Student: The surface this nanobody covers on its target, a rhodanese domain protein from Clostridium tyrobutyricum, is largely helical, with acidic side chains beside exposed isoleucines.

The target sequence is MKHFRIITDKELKKLLEGPRPPILIDVRDNDEFCKGHIKTSKNIPIEDFEDAIKKMKLNNNAIIVVYCKTGKSSLIACNILKDLGFKKIYNFRGIDNWHYKLKCN

The starting binder is EVQLVESGGGLVQPGGSLTLSCAASGFNVFAHNMAWYRQAPGKKRELVAGISLFGDTKYMDSVKGRFTISRDNAKNSVYLQMNSLRAEDTAVYYCARLKAKEVGFDGEADSWGQGTLVTVSS

Predicted complex (target, then binder):
């Protein structure tokens, strides 16, 4: 079915520190986001994801990385992005794959 | 624009079967919680069946084992298979997109179809 480029924490860190960082989206609930998230993430819970992405009016060539708690919601988000026409979609899966510091709110 | 169009209602004898369809446009049915409601004359609209974006289902007690909710990605549609129909199933059936959070199907609908009438009568 649908597969998306899976990205490691080392690769994501390199992209985030680079000259053109991706749009990083955490699709967990806001409570989980506030307890700890990857710095620079936007929180868009999966149930709001399609409507929220459409409202952002992003260019289809935007680089988008999505993650969630366990990988289940991030795959749904990636499929939504593909159906909306995005060309550069990366699936980070679950936040437990991130072995660097988290930001708390 | 979000649109939901129900079809498949009609007159059926007790014990018969019907399949209701809900064709969605303007959004992806797999990206949202979806539900079927019904309303009989003089009664409140009640949840019949729901399906979460993760595929989890819930049914009201009186329809468990008789009704099945499902989705079709290719047709961007939600279905309600109704078997062993009874007179008390007579109602207008509505497809709904729910805006509620993941917890339960008690949330508000943010979009409704126009409804399709199901009449179970001899």
């Amino acid at each position: 079915m649908k597969h998306f480029r899976i990205i490691t924490d080392k690769e994501l860190k390199k992209l985030l520190e680079g000259p053109r960082p991706p749009i990083l989206i955490d699709v967990r609930d806001n409570d989980e986001f506030c307890k700890g998230h990857i710095k620079t993430s936007k929180n868009i819970p999966i149930e709001d994801f399609e409507d929220a992405i459409k409202k952002m009016k992003l260019n289809n060539n935007a680089i988008i990385v999505v993650y969630c708690k366990t990988g289940k919601s991030s795959l749904i988000a990636c499929n939504i992005l593909k159906d909306l026409g995005f060309k550069k979609i990366y699936n980070f899966r679950g936040i437990d794959n991130w072995h660097y510091k988290l930001k708390c709110n | 624009e979000v649109q939901l169009v129900e079809s498949g209602g009609g007159l059926v004898q007790p014990g018969g079967s019907l399949t209701l369809s809900c064709a969605a446009s303007g959004f992806n049915v797999f990206a949202h919680n979806m539900a079927w409601y019904r309303q009989a004359p003089g009664k409140k609209r009640e949840l019949v069946a729901g399906i979460s974006l993760f595929g989890d289902t819930k049914y009201m007690d009186s329809v468990k084992g008789r009704f099945t909710i499902s989705r079709d990605n290719a047709k961007n549609s939600v279905y309600l298979q109704m078997n062993s129909l009874r007179a008390e199933d007579t109602a207008v059936y509505y497809c709904a997109r729910l805006k509620a959070k993941e917890v339960g199907f008690d949330g508000e609908a943010d979009s409704w179809g126009q409804g399709t009438l199901v009449t179970v009568s001899s």

Tutor: Structures and outcomes here are all computed, with each edit's effect inferred from a predicted complex rather than measured. Numbering runs sequentially along each chain, without an antibody scheme. Each variant is built on the best binder so far, the reference, and compared with it.

Student: In CDR1, the binder's H32 hydrogen-bonds to target E50. Should the H32Y variant bind worse than the reference?

Tutor: Yes, it is predicted to bind far worse. No reliable binding pose emerges, so I can only infer that the longer tyrosine cannot reproduce histidine's fit against E50.

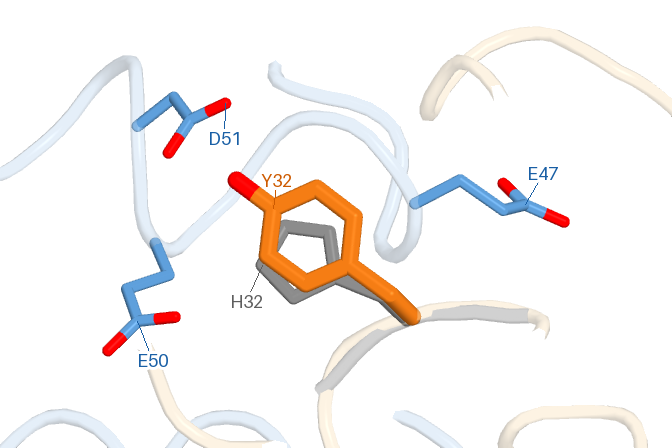
H32Y overlaid on the earlier design's pose, with the old side chain gray, the new one orange and target E47, E50 and D51 blue. In every panel, a dashed line is a polar contact in that particular model; only those that persist from model to model count as bonds in the text.

Student: Nearby, binder F30 only grazes target I76. Does F30Y cost us any binding?

Tutor: No, it gains predicted binding and becomes the reference. Y30 rests against target N79 and I80, hydrogen-bonding to their backbone and to target D83. Binder N28 meanwhile trades its bond to D83 for added contact with target E50. The hydroxyl probably anchors a previously underused ring.

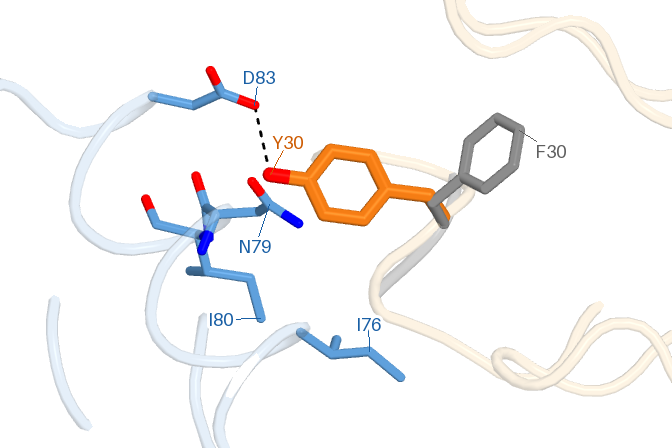
F30Y beside target I76, N79, I80 and D83.

Student: How would Y30H, replacing that tyrosine against target N79, I80 and D83, change the interaction?

Tutor: It is expected to weaken it. Histidine merely brushes target I76, and is probably too short to reach tyrosine's hydrogen-bond partners. Y30 stays.

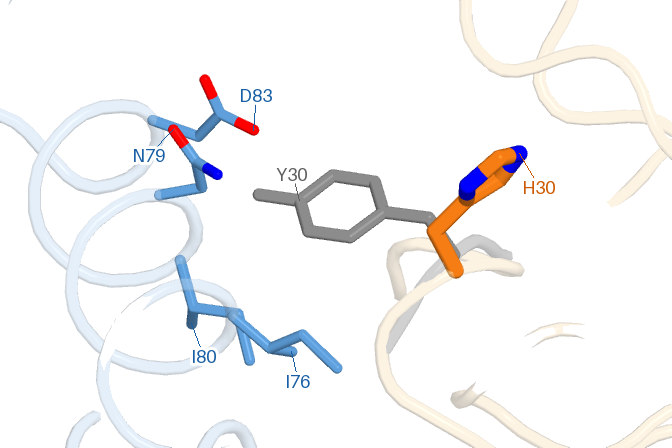
Y30H beside target I76, N79, I80 and D83.

Student: In CDR3, binder R97 forms a salt bridge with target D51. Should R97S bind worse than the reference?

Tutor: Yes, far worse in the prediction, which cannot place the binder with confidence. Serine is short and neutral, so losing the salt bridge is the likely cause.

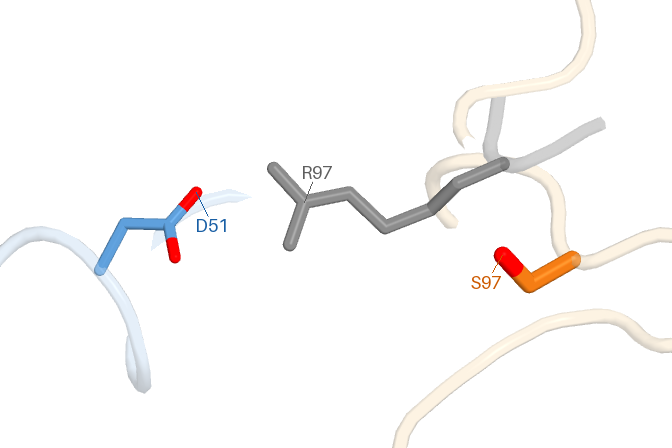
R97S with target D51.

Student: Does R97N, putting an amide in place of that bridge to target D51, cost us anything?

Tutor: Yes, much of the predicted binding is lost, and the pose is uncertain. Asparagine can donate hydrogen bonds, but that apparently cannot replace arginine's charge and reach.

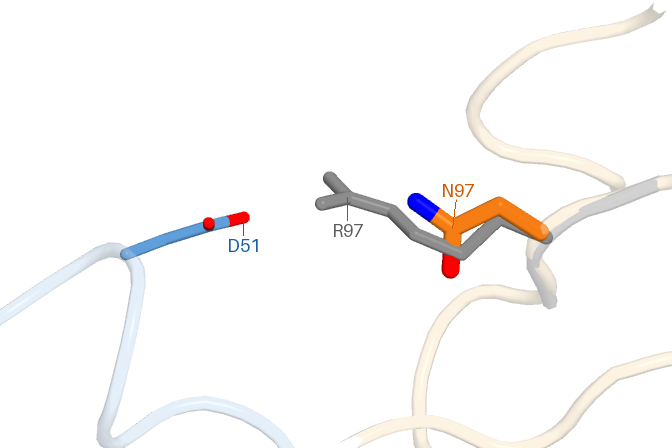
R97N overlaid on the earlier design's pose, with target D51.

Student: Binder A100, also in CDR3, lies against target E47. How would A100G change the interaction?

Tutor: It is predicted to strengthen it greatly, so the reference now carries F30Y and A100G. G100 hardly contacts E47, while binder K101 now settles against it. Removing the methyl may give the loop room or flexibility to bring the lysine to this acidic residue.

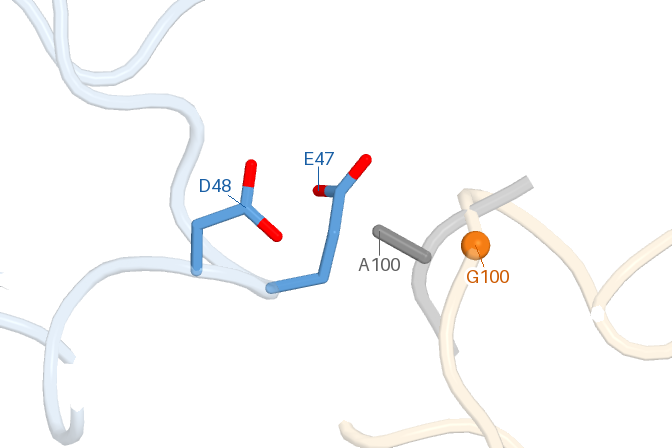
A100G with target E47 and D48.

Student: On this reference, binder R97 still pairs with target D51. Should R97W bind worse?

Tutor: Yes, the modelled binding is far worse, with no dependable pose. Tryptophan is large but uncharged, which suggests that bulk cannot stand in for the ion pair.

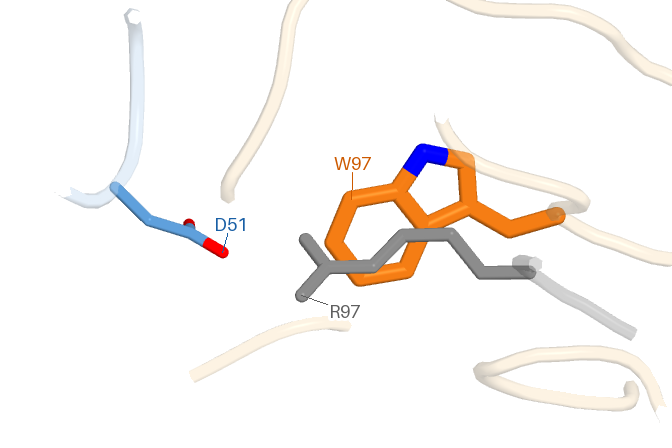
R97W with target D51.

Student: With G100 in place, does R97N, again replacing the partner of target D51, cost us binding?

Tutor: Yes, the predicted loss is again large and the placement unresolved. The salt bridge seems necessary with either version of the loop, and R97 stays.

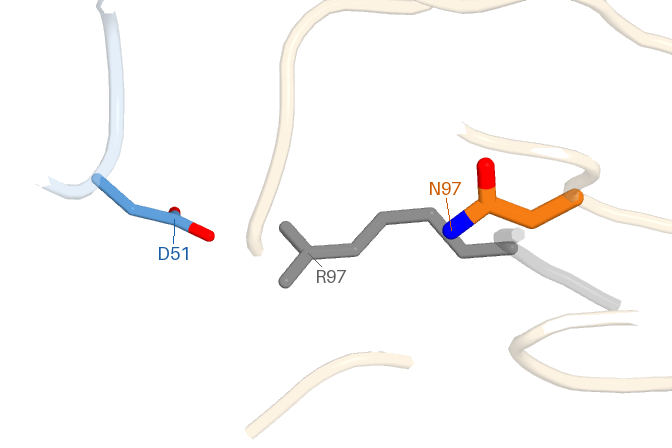
R97N with target D51.

Student: Binder K101 sits against target D29 and E47. What would K101A do to the interaction?

Tutor: It is expected to weaken it sharply. No convincing complex is modelled. Alanine removes both the long chain and the positive charge, which presumably complement those acidic residues.

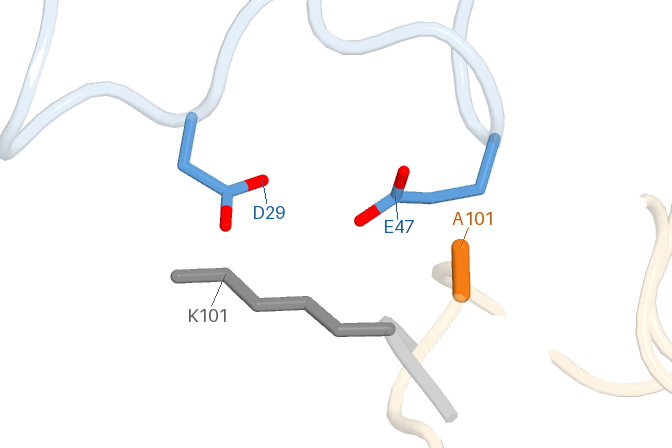
K101A overlaid on the earlier design's pose, with target D29 and E47.

Student: In CDR2, binder L53 touches target I46 and E47. Should L53M bind worse than the reference?

Tutor: No, it is predicted to bind about the same. Methionine keeps those contacts and also reaches target I76, but the added contact brings no evident benefit. Either hydrophobic chain seems adequate, and the reference keeps L53.

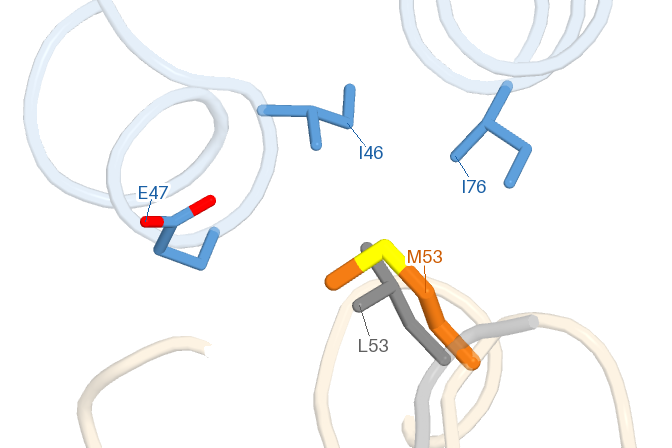
L53M with target I46, E47 and I76.

Student: Binder Y30 lies along target I76, N79 and I80, with hydrogen bonds to the backbone there and to target D83. Does Y30R cost us anything?

Tutor: Yes, predicted binding falls steeply, leaving no trustworthy pose. Although arginine could in principle pair with D83, the site appears to prefer tyrosine's rigid ring and well-placed hydroxyl.

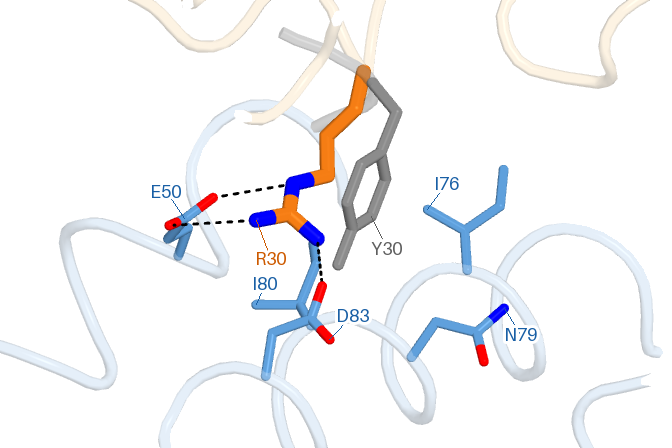
Y30R with target E50, I76, N79, I80 and D83.

Student: Binder F54 in CDR2 contacts target K72, S73 and I76. How would F54W change the interaction?

Tutor: By the prediction, it likely wouldn't change its strength. W54 lies against target I46, E47 and K72 and hydrogen-bonds to S73, while binder L53 picks up I76. This looks like an even exchange, and F54 stays.

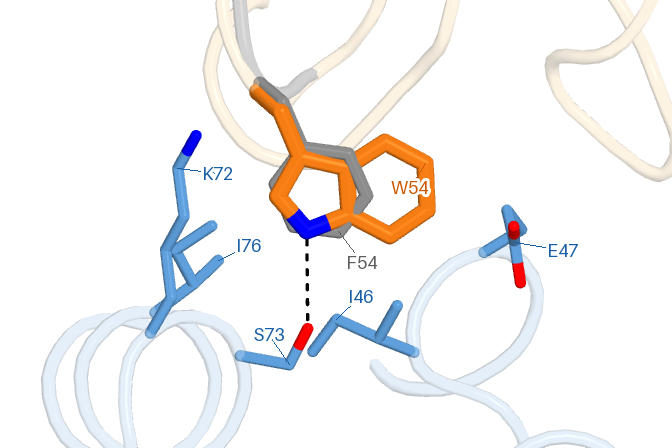
F54W with target I46, E47, K72, S73 and I76.

Student: Should K101Q, replacing the binder's lysine against target D29 and E47, bind worse than the reference?

Tutor: Yes, it is computed to bind far worse, and its position on the target is uncertain. Glutamine retains much of lysine's length but is neutral. Together with K101A, this points to charge as the likely requirement.

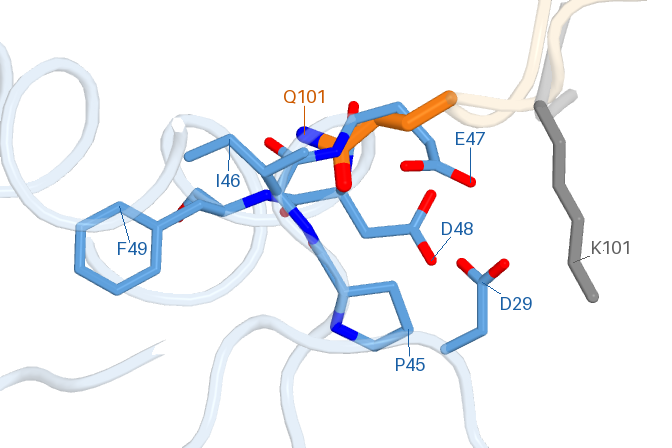
K101Q overlaid on the earlier design's pose, with target D29, P45, I46, E47, D48 and F49.

Student: Binder N28 in CDR1 touches target E50, hydrogen-bonding to it through both backbone and side chain. Does N28L cost us binding?

Tutor: No, predicted binding improves, and N28L joins the reference. Leucine keeps the backbone bond and nestles against target E50, I80 and D83, while binder A31 loses contact with E50. Covering the hydrophobic I80 plausibly outweighs the lost side-chain hydrogen bond.

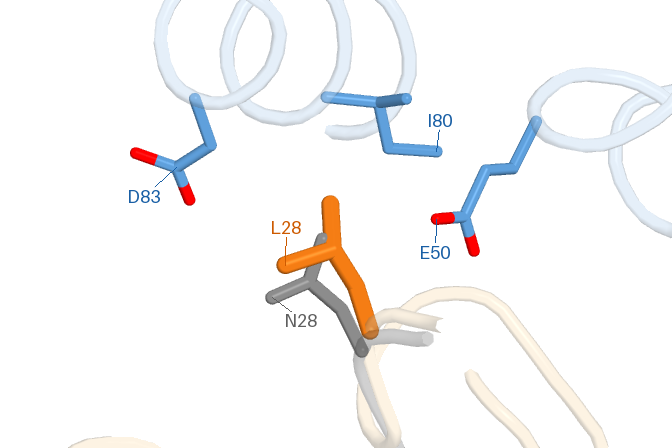
N28L with target E50, I80 and D83.

Student: Binder A31 in CDR1 now rests on target I80. How would A31H change the interaction?

Tutor: It is predicted to weaken it greatly. H31 touches I80 and hydrogen-bonds to target E50 and D83, but binder L28 loses its packing against E50 and I80, and binder Y30 its bond to the backbone of target N79. The larger residue probably crowds neighbours whose contacts matter more.

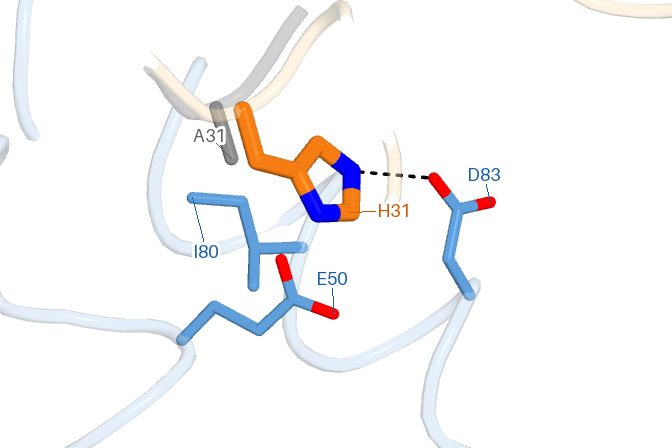
A31H with target E50, I80 and D83.

Student: Does A31Y, at the same contact with target I80, cost us anything?

Tutor: Yes, a large loss of binding is expected, and no clear pose emerges. As with histidine, there seems to be too little room for a ring, so A31 stays.

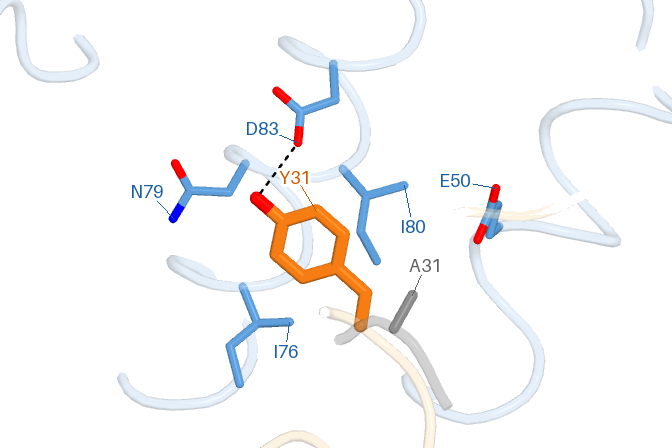
A31Y with target E50, I76, N79, I80 and D83.

Student: Which design comes out best overall?

Tutor: The one carrying N28L, F30Y and A100G. Its interface is confidently modelled, and it is predicted to bind far better than the start.

Its sequence is EVQLVESGGGLVQPGGSLTLSCAASGFLVYAHNMAWYRQAPGKKRELVAGISLFGDTKYMDSVKGRFTISRDNAKNSVYLQMNSLRAEDTAVYYCARLKGKEVGFDGEADSWGQGTLVTVSS

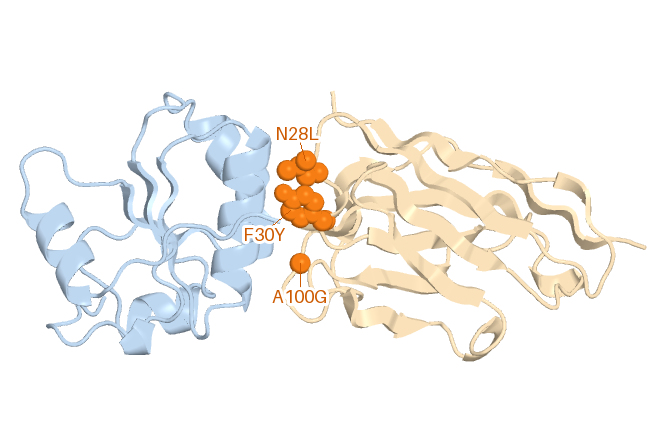
The whole final complex, with the target pale blue, the binder pale orange and the side chains that differ from the start as orange spheres.

Student: What does this target want from a binder?

Tutor: The predictions favor positive charges in CDR3 facing the target's acids: R97 for target D51, and K101 for target D29 and E47, with glycine preferred over alanine at binder position 100. Binder D110 sits near the like-charged target D51, but no variant tests whether that matters.

In CDR1, they favor leucine at 28 and a small residue at 31 against target I80, tyrosine at 30 to bond with target D83 and the nearby backbone, and histidine at 32 for target E50. The backbones of binder G26 and L28 add hydrogen bonds to target K54 and E50, respectively. CDR2 appears more tolerant, accepting leucine or methionine at 53 and phenylalanine or tryptophan at 54 over target I46 and I76.

On the binder, the predictions argue against neutral residues at 97 or 101, rings at 31, tyrosine at 32, and histidine or arginine at 30. They also caution against adding hydrogen bonds that cost neighbouring residues their fit.